Student: The target is a DUF1484 family protein from Herbaspirillum.

Target sequence: MSLNKEQSMSANPASGRPMPADSIPVSRKILSDLRGQIAEVHIALDSLGILLRRSQDNVEHGSGILLGMLVEKLEKADSDLTQLALSG

Starting minibinder: NRLEELRIRLLHFAFDGIEKALEEIDVIEEEVKEYLRNDPDVSLEEFAKALKQAKESLRGLMIFVRHFLRELKASPLSDEERERRRDRRRRRR

This is the structural model for those sequences.
């Protein structure tokens, strides 16, 4: 732990730049737009999942469960993007 | 009927949002590829991997949404609507 980060002040100058969210070499506007768009998709599909899981039709109920599993994958990808953008 | 219309509206909204998100990811991926070509960076490579994961997730959701839109639009008539059709036949007699 002490070997890599806290004692390597010269490594930070050698790498040239801290990697905060501002140093990621992509447009902040389009990254913000993407995260907003993912959030809207997530909300819409969550709402649909709730409606489907309340259905007494077995196909609709099962589709709601499957949709929830797929939305969880989107949630994880969005979380990873957010953490990498904030920590870099 | 209202519930079915809400479901279809949510699916259309989600489909449009997924398309827009995929377009935005494509732009970001090109910017990241250009930087990585010139200056390899482990943190930026991990960001590119997260972008790829998001793209694959959105593609899977888009396939689901298209399939489900077809199934909802092709759903059989409700029992009420079948009864209305039966009642109209009786009146014509």

Tutor: Every structure and binding outcome here is computed rather than measured.

Student: In the binder, R7 touches target L48 and forms a salt bridge with E60, A21 touches target Q37, and E31 hydrogen-bonds to the backbone of target S27. Is the design with R7→K, A21→N and E31→Q predicted to be an improvement?

Tutor: No, a predicted step backward. K7 keeps the salt bridge and N21 adds target I38, but Q31 and binder E24 lose their hydrogen bonds to the target backbone, which may be the cost. The start remains the parent sequence.

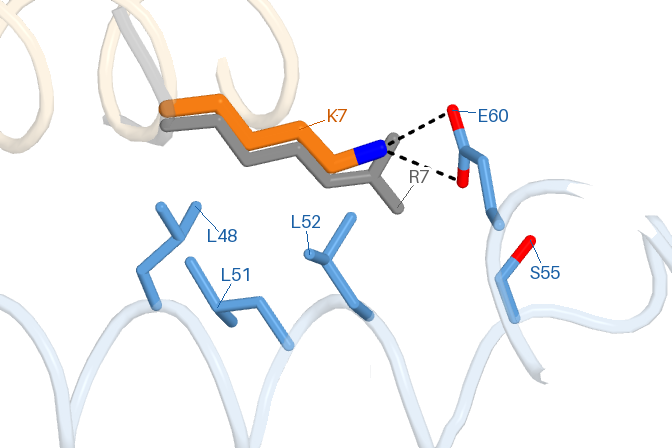
R7→K near target L48, L51 and E60, with the old side chain gray, the new one orange and target residues blue. These views use one predicted model apiece and draw its polar contacts as dashes; a bond that most other predictions lack is treated as absent in the text.

Student: Binder I25 rests on target L34. Is I25→M worth it?

Tutor: Probably not; predicted binding falls sharply. No reliable pose emerges, so contacts cannot explain it, though flexible methionine may fit less well than branched isoleucine.

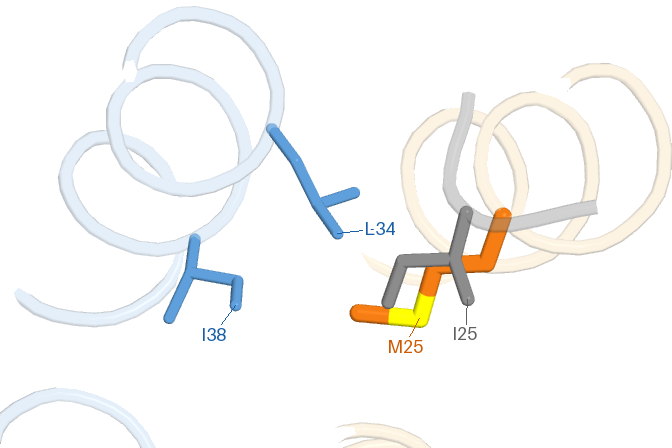
I25→M beside target L34 and I38.

Student: Binder E71 has no stable target contact. Should I expect E71→Y to leave binding intact, or change it?

Tutor: Change it, for the better, in the prediction. Y71 lies against target V59, so the ring probably buries nonpolar surface that glutamate leaves unused. This design becomes the parent sequence.

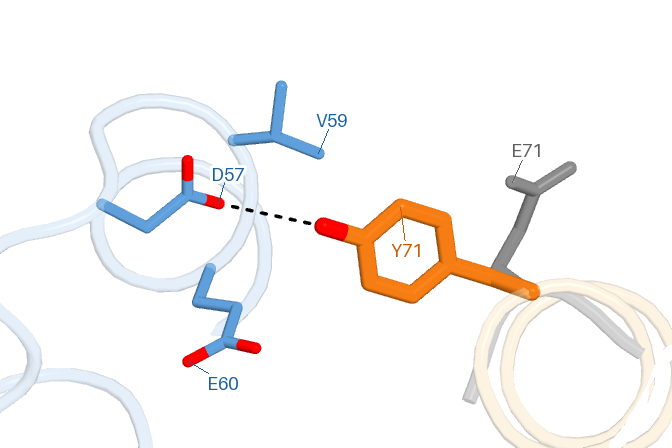
E71→Y near target D57, V59 and E60.

Student: Binder L3 grazes target L51. Up, down, or flat: binding after L3→R?

Tutor: Flat, as modelled. R3 finds no lasting partner, suggesting this position contributes little. The parent sequence stays.

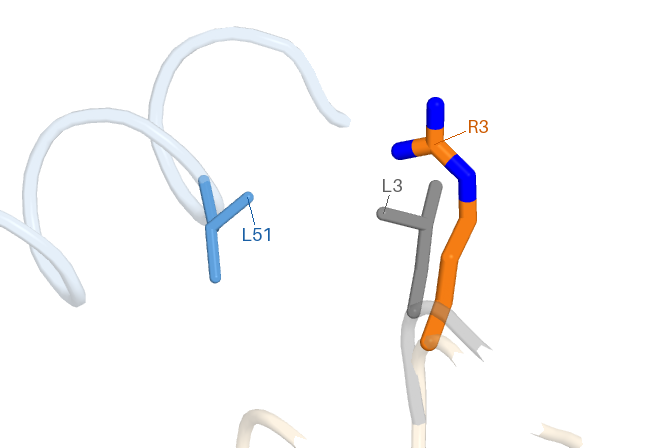
L3→R near target L51.

Student: Binder L10 touches target A44, S47 and L48; I28 touches target V26, I30, L31 and L34; V32 brushes target V26. Do L10→F, I28→L and V32→T make a weaker binder?

Tutor: No, predicted binding is about unchanged. F10 trades target A44 for L51, L28 loses only target L34, and T32 still brushes target V26. Hydrophobic coverage seems largely preserved, but nothing carries forward.

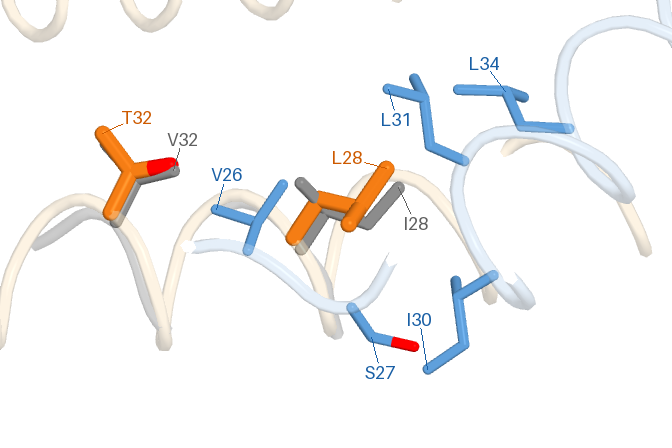
I28→L and V32→T near target V26, I30, L31 and L34.

Student: Binder E31 now skims target V26, Y35 rests on target P25, and F64 covers target S63, L66, L67 and L70. Are E31→K, Y35→W and F64→I predicted to improve on the parent sequence?

Tutor: No, a large predicted step backward. K31 makes only glancing contacts and W35 keeps target P25, while I64 loses target S63 and L66. Losing the ring may matter, though the changes cannot be separated here.

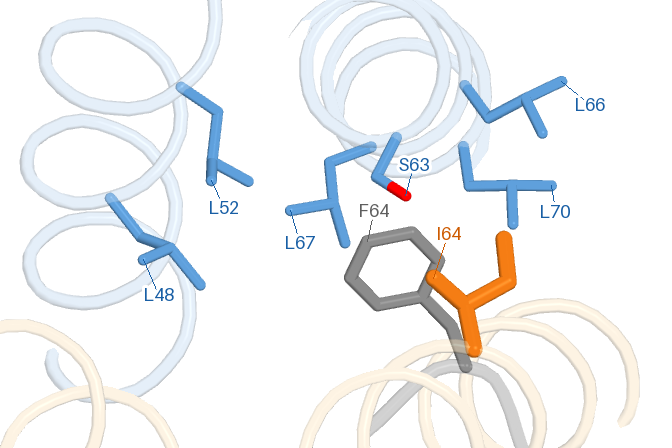
F64→I near target S63, L66, L67 and L70.

Student: I'm thinking about E31→G, F47→Y and Y71→S for the binder. E31 skims target V26, F47 touches target I24, L81 and A85, and Y71 meets target V59. Worth it?

Tutor: Probably not; binding is predicted to fall steeply, with no trustworthy pose to interpret. Glycine could loosen the helix, the added hydroxyl could be buried, or serine could forfeit the ring's contact.

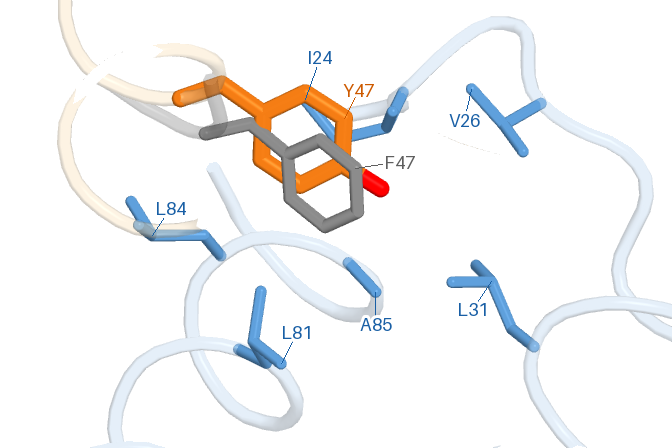
F47→Y laid onto the parent's pose, near target I24, L81 and A85.

Student: Binder Q53 lightly touches target A77 and D80. Should I expect Q53→M to leave binding intact, or change it?

Tutor: Intact, by prediction. M53 only grazes target A77, probably too little contact for its hydrophobicity to help. Q53 stays.

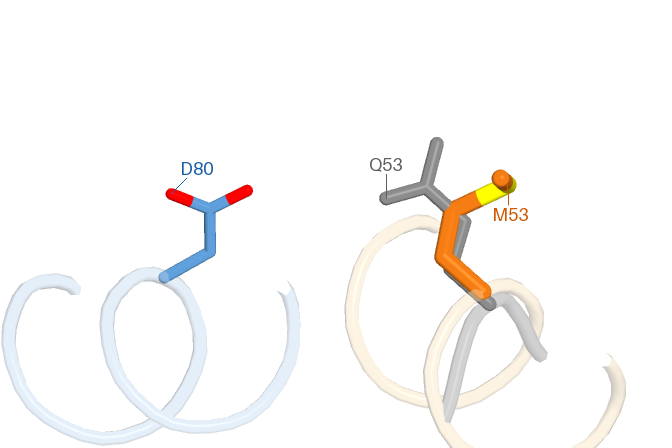
Q53→M near target D80.

Student: Binder G17 skims target Q37 and V41, I28 sits among target V26, I30, L31 and L34, and V32 brushes target V26. Up, down, or flat after G17→E, I28→V and V32→E?

Tutor: Predicted binding is far down. E17 hydrogen-bonds to target Q37, but also lies on target V41, while E32 meets target P25 and V28 loses target L31. Charges against nonpolar surface, plus thinner packing, may outweigh the new bond.

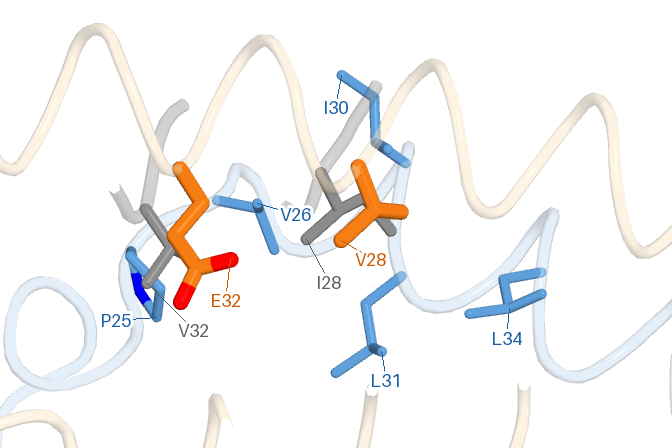
I28→V and V32→E near target P25, V26, I30 and L31.

Student: Binder L58 leans on target L74. Does L58→N weaken binding?

Tutor: Yes, it is predicted to be much weaker. N58 scarcely reaches target I38 and L74. An amide probably pays to shed water here without replacing leucine's packing.

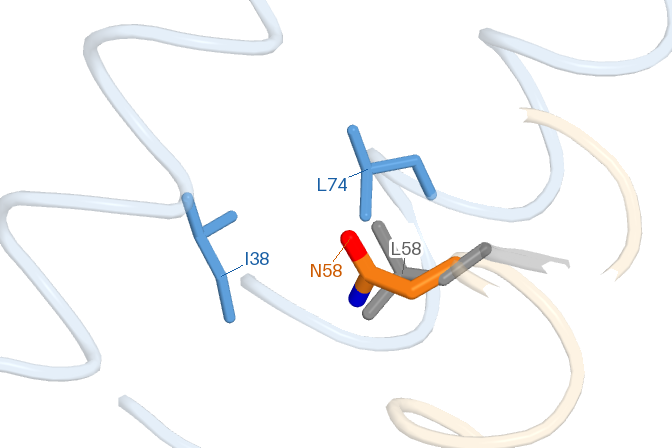
L58→N beside target I38 and L74.

Student: Binder A14 touches target L45, L58 meets target L74, and F64 covers target S63, L66, L67 and L70. Is the design with A14→Y, L58→I and F64→T a predicted improvement?

Tutor: No, a large step backward, with a different modelled pose. Y14 has no stable contact, I58 meets target V41, and T64 lands on target L34 and Q37. Added bulk at 14 and the missing ring at 64 may disfavor the original fit.

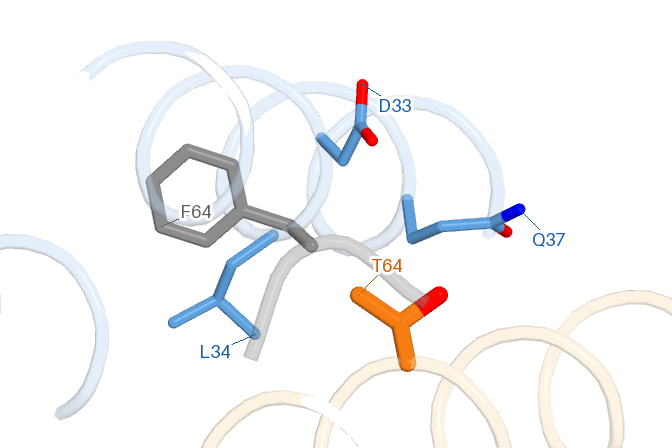
F64→T near target D33, L34 and Q37, with the parent laid onto the variant's pose.

Student: Binder L10 contacts target A44, S47 and L48, L44 contacts target I24 and P25, and L72 has no lasting target partner. Are L10→T, L44→M and L72→N worth it?

Tutor: Probably not; a large drop is predicted. T10 loses target S47, M44 keeps both partners, and N72 still has none. Binder L6, F47 and S57 also lose contacts, suggesting looser packing along both helices.

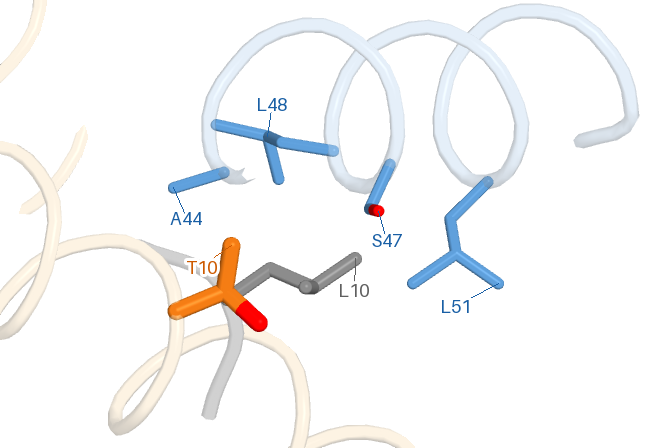
L10→T near target A44, S47 and L48.

Student: Binder R7 touches target L48 and pairs with E60, I28 contacts target V26, I30, L31 and L34, and A54 grazes target A77 and L81. Should I expect R7→A, I28→L and A54→L to leave binding intact, or change it?

Tutor: Change it, for the better, in the prediction. A7 gives up the salt bridge and L28 loses target L34, but L54 reaches target I38, A77 and D78. Filling that space is a plausible reason, though no change is isolated. This design becomes the parent sequence.

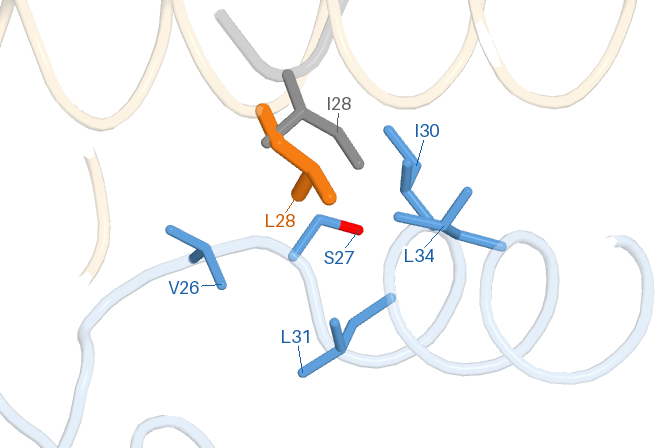
I28→L near target V26, I30, L31 and L34.

Student: Binder A21 touches target Q37, and S57 touches target K73. E24 contacts target I30, the like-charged D33, and L34, whose backbone it hydrogen-bonds. Up, down, or flat after A21→G, E24→N and S57→V?

Tutor: Flat, by prediction. G21 makes lighter contact, N24 drops the charge and bonds to target Q37, and V57 adds target L74. Gains and losses may cancel, and the parent sequence stays.

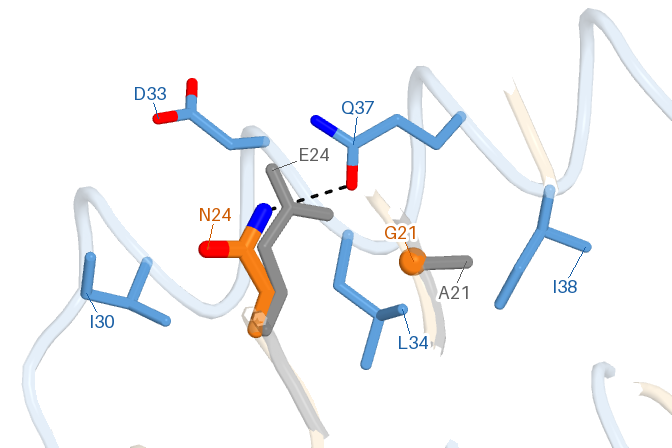
E24→N and A21→G near target I30, D33, L34 and Q37.

Student: Binder A14 meets target L45, F64 covers target S63, L66, L67 and L70, and F68 touches target L52 and S63. Do A14→F, F64→E and F68→Y make a weaker binder?

Tutor: Yes, much weaker as modelled, and the pose shifts. F14 moves to target Q37, I38, V41 and L74, E64 to target L70 and K73, and Y68 to target S63, L66 and L67. Crowding at 14 or a charge facing leucines could be responsible.

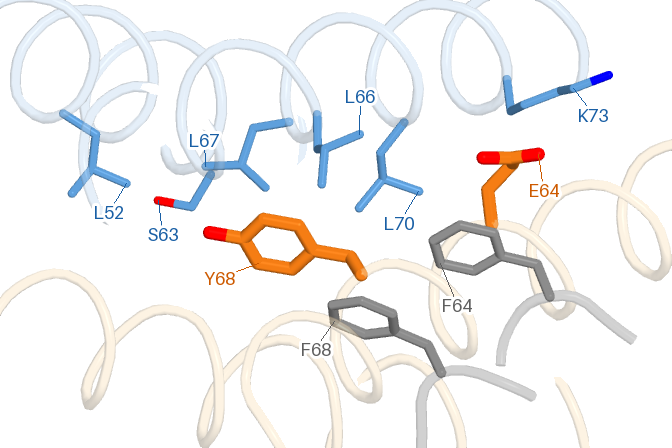
F64→E and F68→Y near target S63, L67 and L70, with the parent laid onto the variant's pose.

Student: With binder F68 on target L52 and S63, is F68→L predicted to improve on the parent sequence?

Tutor: No, roughly equal binding is expected. L68 keeps both partners, so a ring seems unnecessary here. The parent sequence retains F68.

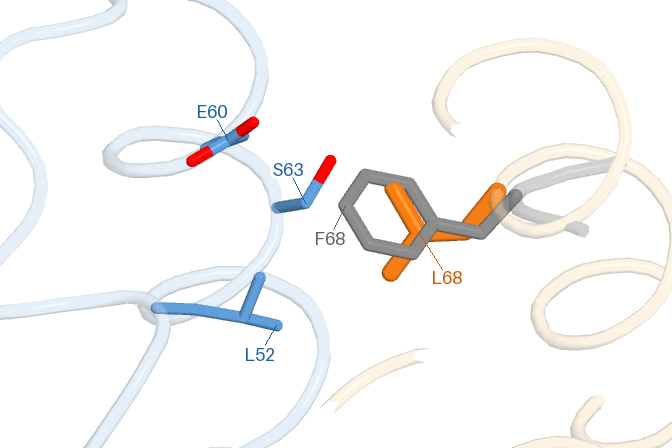
F68→L near target L52, E60 and S63.

Student: Binder E31 hydrogen-bonds to the backbone of target S27, L44 rests on target I24 and P25, and L54 contacts target I38, A77 and D78. Are E31→R, L44→Y and L54→N worth it?

Tutor: Probably not; binding is predicted to fall. R31 trades its hydrogen bond for contact with target V26, and Y44 only skims target S23 and I24. N54 hydrogen-bonds to the backbone of target A77 and D78 but loses I38. The new bonds may not repay the lost nonpolar packing.

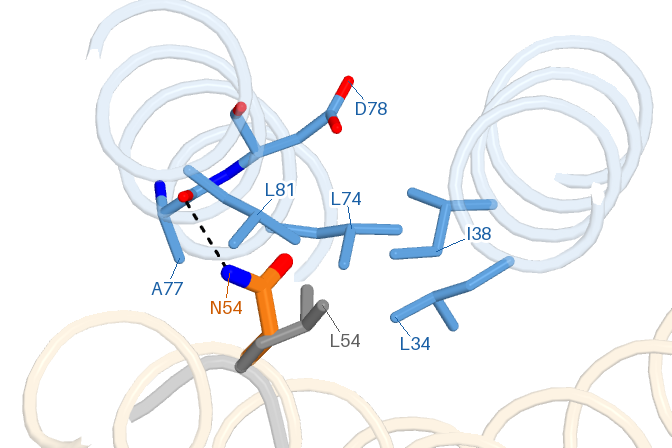
L54→N near target I38, A77 and D78.

Student: Binder F64 spans target S63, L66, L67 and L70. Should I expect F64→I alone to leave binding intact, or change it?

Tutor: Change it, for the worse, in the prediction. I64 keeps only target L70, suggesting that isoleucine lacks the reach to cover this patch.

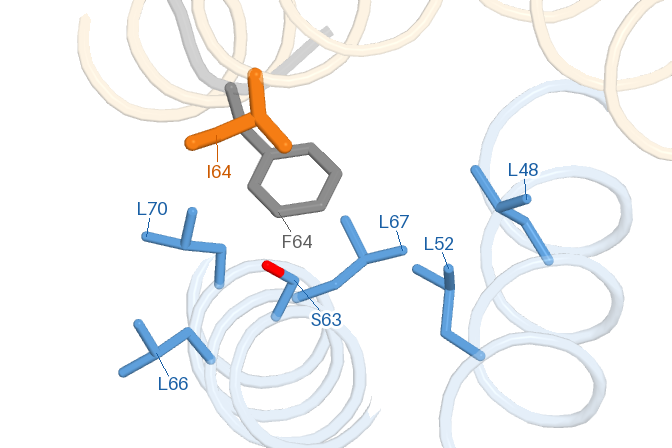
F64→I beside target S63, L66, L67 and L70.

Student: Which design comes out best?

Tutor: The one combining E71→Y with R7→A, I28→L and A54→L, which is predicted to bind far better than the start.

Final sequence: NRLEELAIRLLHFAFDGIEKALEEIDVLEEEVKEYLRNDPDVSLEEFAKALKQLKESLRGLMIFVRHFLRYLKASPLSDEERERRRDRRRRRR

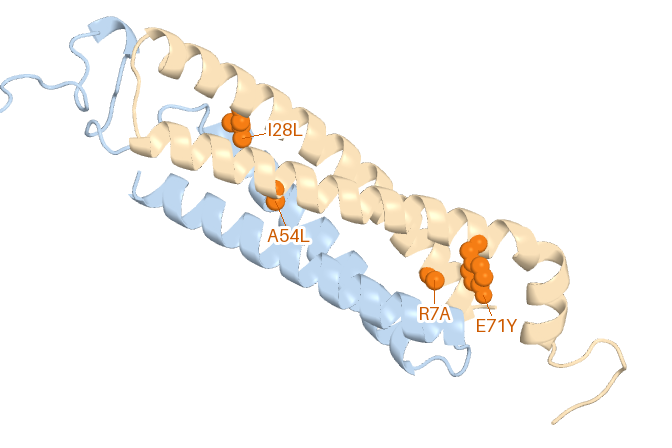
The final complex, with the target pale blue, the binder pale orange and the side chains that differ from the start as orange spheres.

Student: What does this target want from a binder?

Tutor: The predictions favor a long nonpolar face built from two helices. Single changes support binder I25 on target L34, L58 on target L74, the F64 ring across target L66, L67 and L70, and Y71 on target V59. Binder L10, L28, L44, F47 and L54 extend that face, though their evidence comes from combined changes. Leucine serves about as well as phenylalanine at binder position 68, and the salt bridge to target E60 appears dispensable.

In the binder, the predictions disfavor methionine at 25, asparagine at 58 and losing the ring at 64. Less certainly, they favor keeping 14 small and avoiding charges at 17 and 32, where the target offers nonpolar surface.